Engineer: The target is a bacterial glycosyltransferase involved in cell wall biosynthesis, possibly just one domain of it: MEKTFNIDDPFAFTVCRIEPENNVHLLLQAFSESPKMLLVIVGNWAYSTYGKFLKEKYVNSSSVILHDPIYDQQKLNALRSRCTLYLHGHSCGGTNPSLVEAMYLGLPIAAYDCNFNRETTENHALYFKSAEELNELIHLLNPEKLQFVAQSMKTVADRRYTWKRIAKCYACIL

The starting nanobody, numbered sequentially along its chain, is: QVQLVESGGGLVQAEGSLRLSCLVSGDTSDAIYEGWYRQAPGKQREFVARISSGGNTGYADSVRGRFTISKDNSKKTLYLQMGSLQPEDTAVYYCRLFGSGAYWGQGTQVTVSS

The predicted pose of the binder on its target:
């Protein structure tokens, strides 16, 4: 994928387990009102009461798509690579492979503001700690800022992460 | 390959109704959403309505309450029921499917006379 982003059909994207530590509720809240951008979240909404509750709460929202799992890795990767903004809501643990994967793909990233995510992205992503902050970020985005963040993410990934680790992430993508 | 073929456009008087159809063929198992967009003369193509694979519907503010999107899976047909049409609704209407790939139909003209 080139540095050019598809701005004709802007959408934010994440794929994750539907669990509180992925802050899915914050993402949905931020995008559920008069949004400038569609949100697509791929995950298993039936896995837990948390996911079921969110599905019921947001099923009729016109600005979010709560999508069931996509097991075909090529199809999932095609969707991921087309997104306008990759959202990383995870707030726990160390270096997250899905975050590194998005960085290597050169996607513009907004990540939950925690020490682990800041260290992984070397403070060069966009960050949010609340639905309000995320909503403000979305409304201030423009193509030039998105391209700058995307390039920064690729640069950090290329420098910090080994070919072996990147190949593992690609195997999951492919 | 996915193919989208629109039909049902035409000339209608203000306050009238039309139903657009989009016949969808090919492998749609990876569709995220299907929808309708429109392009008025001299304007950019704009979102009208969408329906997700899970059945969630969304509408542009300018058409909310007047237009209804629906899908008949047995006929593989996406519909846009347009009511209370106004001259401002005049445009070429395009069917869209988005998933691992992105597809557009050829478009169908809707003209609303005052």
């Amino acid at each position: 994928m080139e540095k050019t982003f598809n701005i004709d059909d802007p959408f934010a994207f994440t794929v994750c387990r539907i669990e509180p530590e992925n802050n899915v509720h914050l993402l949905l809240q931020a995008f559920s009102e008069s949004p400038k951008m569609l949100l697509v979240i791929v995950g298993n909404w039936a896995y837990s009461t948390y996911g079921k509750f969110l599905k019921e709460k947001y099923v009729n929202s016109s600005s979010v798509i709560l999508h069931d799992p996509i097991y075909d890795q090529q199809k999932l990767n095609a969707l991921r690579s087309r997104c306008t903004l990759y959202l990383h809501g995870h707030s726990c643990g160390g270096t997250n492979p899905s975050l590194v994967e998005a960085m290597y793909l050169g996607l513009p990233i907004a990540a939950y503001d925690c020490n682990f995510n800041r260290e992984t992205t070397e403070n060069h992503a966009l960050y949010f700690k609340s639905a309000e902050e995320l909503n403000e970020l979305i409304h201030l985005l423009n193509p030039e800022k998105l391209q700058f963040v995307a390039q920064s993410m690729k640069t950090v990934a290329d420098r910090r992460y080994t070919w072996k680790r990147i190949a593992k992430c690609y195997a999951c993508i492919l | 390959q996915v193919q989208l073929v629109e039909s049902g456009g035409g000339l209608v008087q203000a306050e009238g109704s039309l139903r657009l159809s989009c016949l969808v063929s090919g492998d749609t198992s990876d569709a995220i959403y299907e929808g309708w967009y429109r392009q008025a003369p001299g304007k950019q193509r704009e979102f009208v309505a969408r329906i997700s694979s899970g059945g969630n519907t969304g509408y542009a503010d300018s058409v909310r309450g007047r237009f209804t999107i629906s899908k008949d899976n047995s006929k593989k047909t996406l519909y846009l029921q347009m009511g209370s049409l106004q001259p401002e609704d005049t445009a070429v209407y395009y069917c869209r499917l988005f998933g691992s790939g992105a597809y557009w139909g050829q478009g169908t003209q809707v003209t609303v006379s005052s």

Analyst: All structures and binding outcomes here are computational predictions, not measurements.

Engineer: What does D27Y do in CDR1?

Analyst: It ranks worse than the starting design, our reference. D27 forms a salt bridge with the target's K75, which neutral tyrosine cannot replace. The mutant has no reliable placement, so losing that charge pair is only a likely cause.

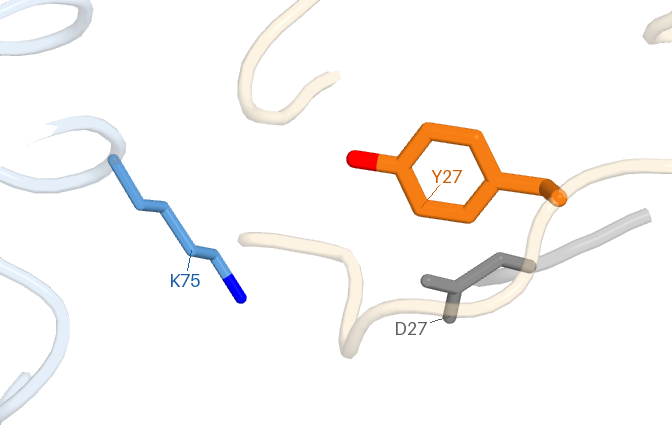
D27Y near the target's K75, with the old side chain gray, the new one orange and target residues blue. The close-ups each come from a single predicted structure, whose polar contacts are dashed; the description keeps to bonds found in a majority of the models.

Engineer: And S52L, in CDR2?

Analyst: That ranks better and becomes the reference. Serine rests against the target's I65, while leucine reaches both I65 and H67, probably covering more nonpolar surface on that strand. The binder also gains hydrogen bonds from N56 to target D68 and from its Y59 backbone to target N60, although its D30 and Y33 lose their packing against target K75 and L38, respectively.

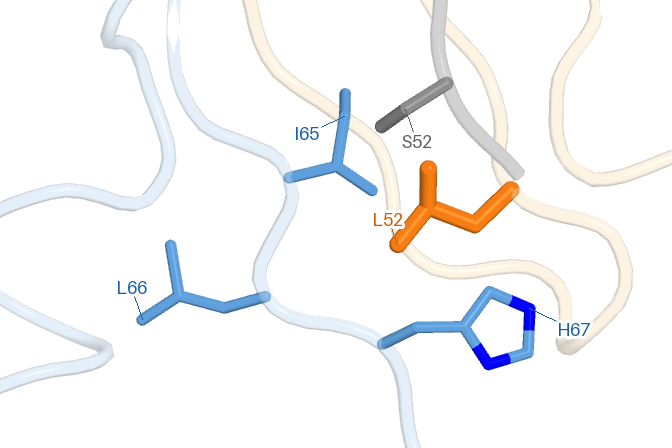
S52L beside target residues I65, L66 and H67.

Engineer: With L52 in place, how does S100P fare in CDR3?

Analyst: It ranks lower. Proline keeps serine's backbone hydrogen bond to target R82 and adds contact with target K75, but the nanobody shifts. Its D30 gains a salt bridge to K75, while its A31 and R50 lose hydrogen bonds to target K75 and S61. The rigid ring may force an unfavorable rearrangement.

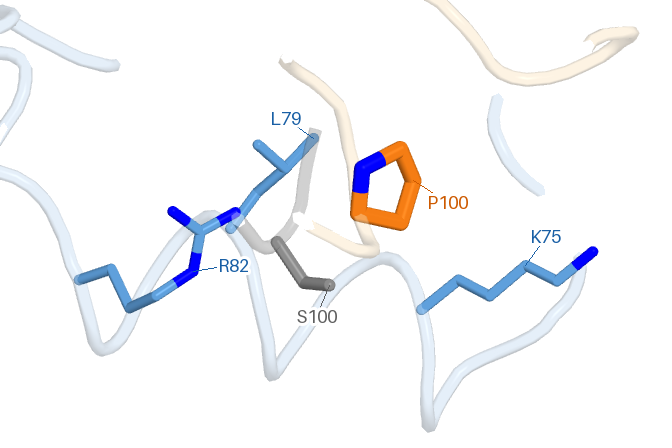
S100P with target residues K75, L79 and R82.

Engineer: What about its neighbor, G99Y?

Analyst: The mutant ranks far worse. G99 hydrogen-bonds through its backbone to target R82, whereas the tyrosine version cannot be placed with any certainty. An aromatic ring may be too bulky for this part of the loop.

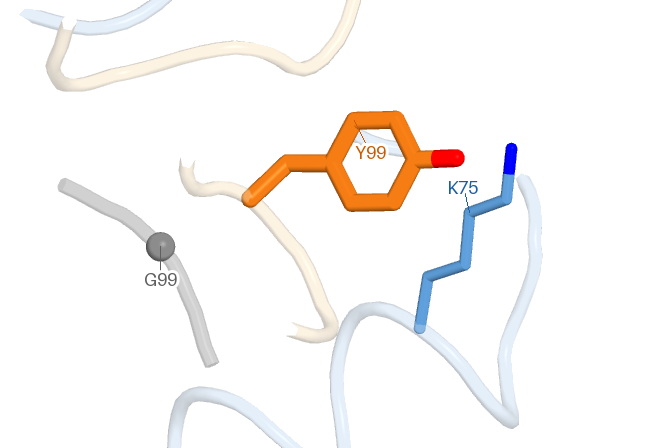
G99Y shown with the target's K75.

Engineer: Back in CDR2, what happens with G58E?

Analyst: It ranks far below the reference. G58 only grazes the target's loop at V59 and N60. No dependable binding arrangement emerges with glutamate, so crowding of that loop is just a guess.

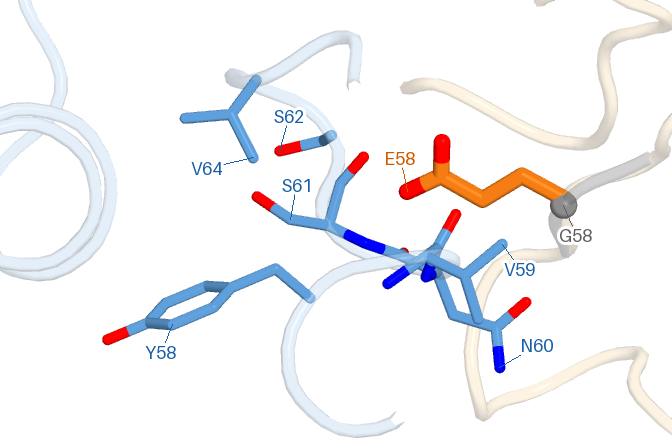
G58E laid onto the earlier design's pose, with target residues Y58 through S62 and V64.

Engineer: And an uncharged residue there, G58V?

Analyst: Far worse as well. Valine meets target S62, and the nanobody moves. Some contacts form, including the salt bridge between binder D27 and target K75, but the binder's A31, Y33 and F47 lose their hold on target K75, I65 and S62, respectively. Since charged and nonpolar replacements both rank poorly, glycine's small size or backbone freedom probably matters.

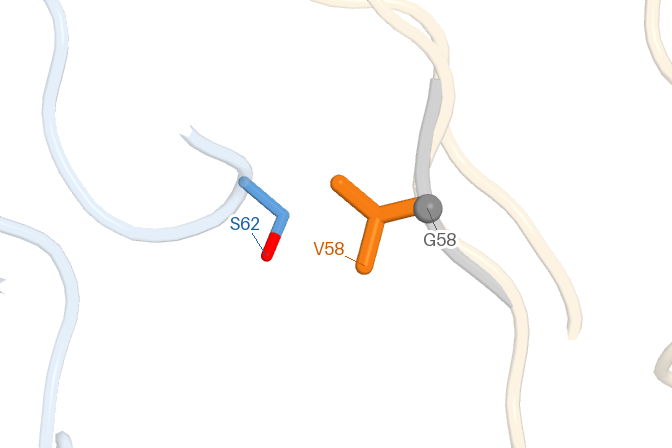
G58V near target S62, with the old binder laid onto the new pose.

Engineer: How does R50E, also in CDR2, compare?

Analyst: It ranks much lower. R50 donates a hydrogen bond to the backbone of target S61 and lies against target I65. The mutant's placement is uncertain, but glutamate cannot donate that bond, and its negative charge would plausibly sit badly near backbone carbonyl oxygens.

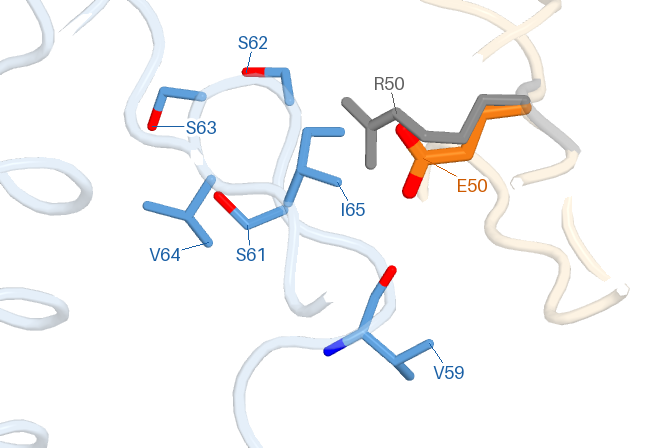
R50E laid onto the earlier design's pose, with target residues V59 and S61 through I65.

Engineer: What does S100K give?

Analyst: A far worse ranking, with no trustworthy model of the complex. Serine's backbone bonds to target R82, so lysine could bring a long, positive side chain close to another positive charge. That explanation remains an inference.

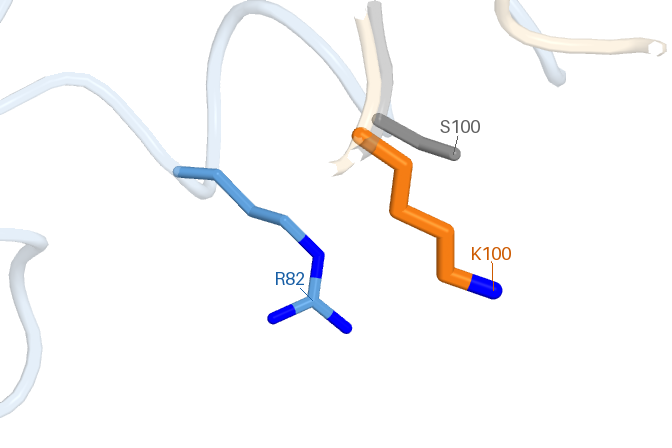
S100K near the target's R82.

Engineer: And S100F?

Analyst: It ranks worse. Phenylalanine leans on the target's helix at K75 and A78, but the backbone hydrogen bond to R82 is gone. Proline keeps that bond and also ranks lower, so the bond cannot be the whole story. A small, polar residue seems to suit this position.

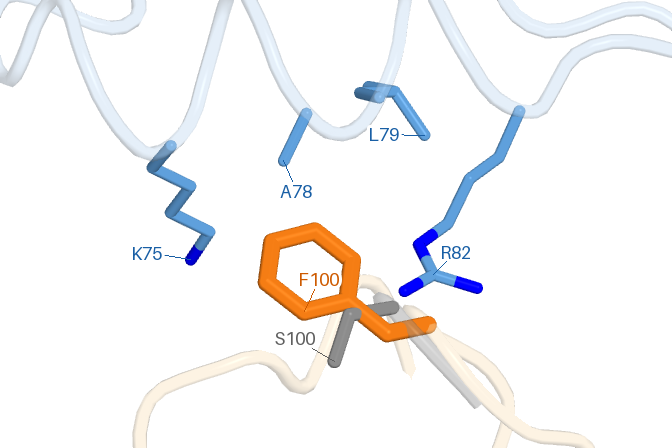
S100F with target residues K75, A78, L79 and R82.

Engineer: In CDR1, what comes of D30P?

Analyst: That mutant ranks far lower. Aspartate merely brushes target K75, while proline nestles against H67, I70 and K75. The nanobody shifts, however, and despite gains such as a hydrogen bond from its Y33 to target D9, it loses the same A31, Y33 and F47 contacts as with G58V. Local packing apparently does not make up for the disturbance elsewhere.

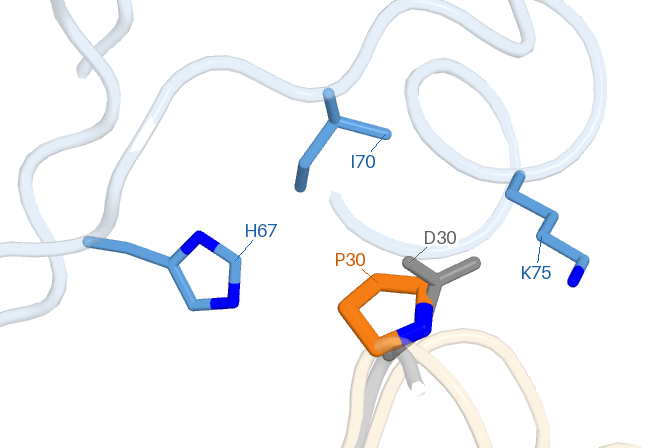
D30P with target residues H67, I70 and K75, the old binder laid onto the new pose.

Engineer: What is the result for G99W?

Analyst: It ranks far worse. In place of glycine's backbone bond to target R82, tryptophan contacts target K75, and the nanobody binds in a different arrangement. Together with the tyrosine result, this suggests little room for a large ring at 99.

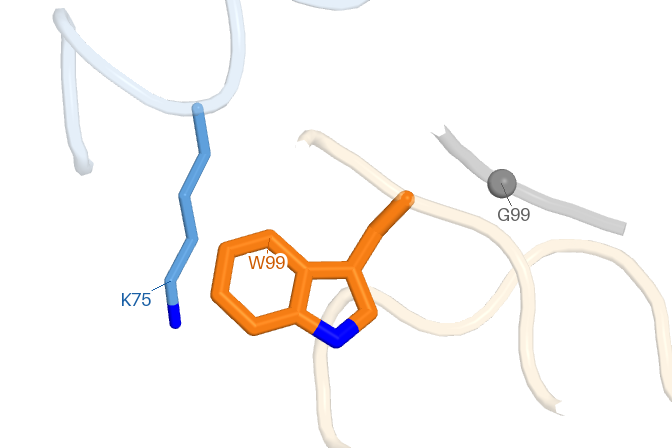
G99W beside the target's K75.

Engineer: How about R50K?

Analyst: This one ranks higher, so the reference now carries S52L+R50K. Arginine hydrogen-bonds to the backbone of target S61, while lysine bonds to the backbone at V59, S61 and V64 and keeps the contact with I65. Its compact, positive tip probably fits among the loop's carbonyl oxygens better than arginine's broad, flat end, which also fits the poor result with glutamate.

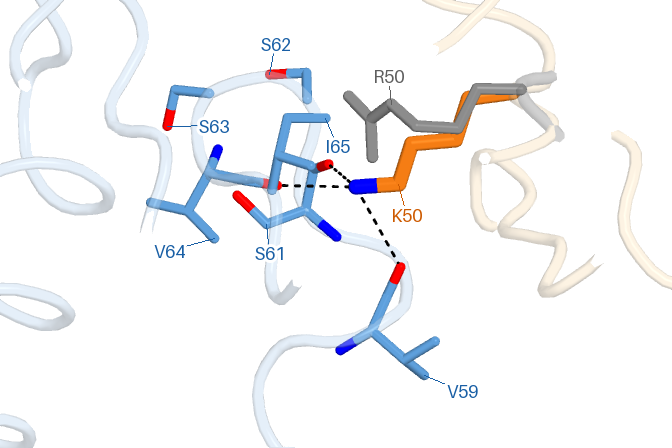
R50K with target residues V59 and S61 through I65.

Engineer: What does G101R do in CDR3?

Analyst: It ranks better and joins the reference. Glycine has no consistent contact with the target, and arginine ends up near target R82, a like charge that would ordinarily repel it. The binder's S100 gains contact with target A78, but the contacts do not clearly explain the improvement.

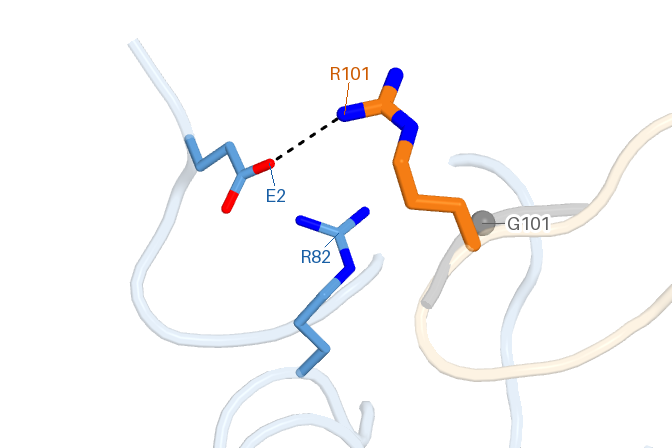
G101R with target residues E2 and R82.

Engineer: And F98Y, in the same loop?

Analyst: It ranks far lower than the new reference. Both rings sit against the target's F11 and L38. Tyrosine adds a hydrogen bond to the backbone of target D9, while binder S100 loses its contact with A78. The hydroxyl may be costly to bury beside this hydrophobic patch, even with a bonding partner.

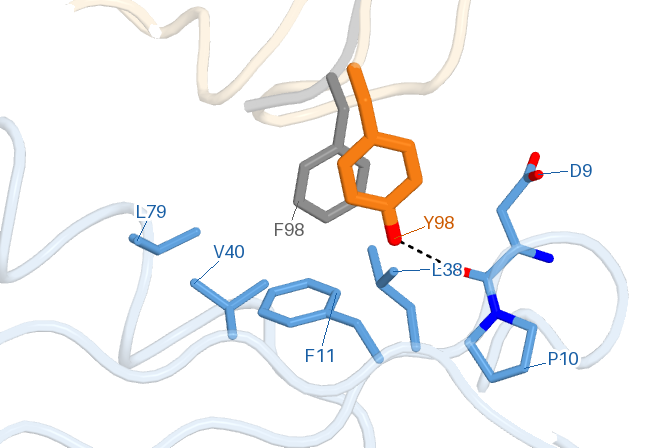
F98Y with target residues D9, P10, F11, L38, V40 and L79.

Engineer: What happens with D30N+F98W+G99S?

Analyst: The combination ranks higher and is carried forward. W98 keeps phenylalanine's contacts with target F11 and L38 and extends to V40 and L79. N30 only skims target K75 and A78, much as aspartate skims K75, and S99 brushes target R82 where glycine brushes L79.

Elsewhere, the binder's N56 hydrogen-bonds to target D68, its A102 backbone bonds to target D9, and its S100 trades target A78 for F11. Binder I32 loses contact with target H67, and R101 is no longer close to target R82. Broader hydrophobic coverage by tryptophan is a plausible contributor, but no mutant isolates any of these substitutions.

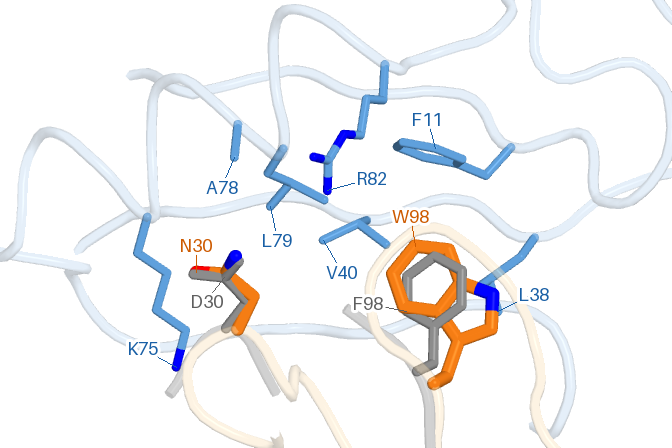
F98W and D30N with target residues F11, L38, V40, K75, A78, L79 and R82.

Engineer: Which design is the best overall?

Analyst: The one carrying D30N+R50K+S52L+F98W+G99S+G101R. It ranks far better than the start, and its interface is predicted with confidence.

Its sequence is: QVQLVESGGGLVQAEGSLRLSCLVSGDTSNAIYEGWYRQAPGKQREFVAKILSGGNTGYADSVRGRFTISKDNSKKTLYLQMGSLQPEDTAVYYCRLWSSRAYWGQGTQVTVSS

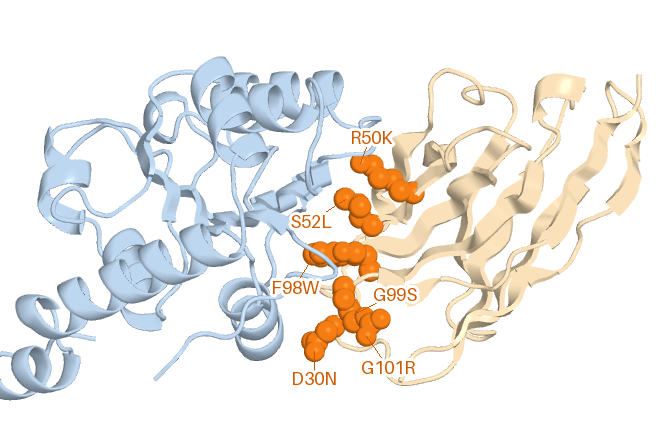
The final complex, with the target pale blue, the binder pale orange and side chains that differ from the start as orange spheres.

Engineer: So what does this target want from a binder?

Analyst: The predictions favor a large, mostly nonpolar aromatic at binder position 98, covering target F11, L38, V40 and L79. In CDR2, they favor lysine at 50 to bond with the target's backbone at V59, S61 and V64, and leucine at 52 against target I65 and H67.

Around these, the binder's I32, Y33 and F47 rest on target L79, I65 and S62, while its A31, S53, N56 and Y59 hydrogen-bond to target K75, H67, D68 and N60, respectively. Binder residues 100 to 102 engage the target's N6, D9, F11 and R82, with arginine preferred over glycine at 101 for unclear reasons.

The predictions also favor glycine at 58 and small residues at 99 and 100. They disfavor tyrosine at 27 or 98, glutamate at 50, proline at 30 or 100, and bulky side chains at 99 or 100. An added contact is not enough, especially when the nanobody shifts and gives up others to make it.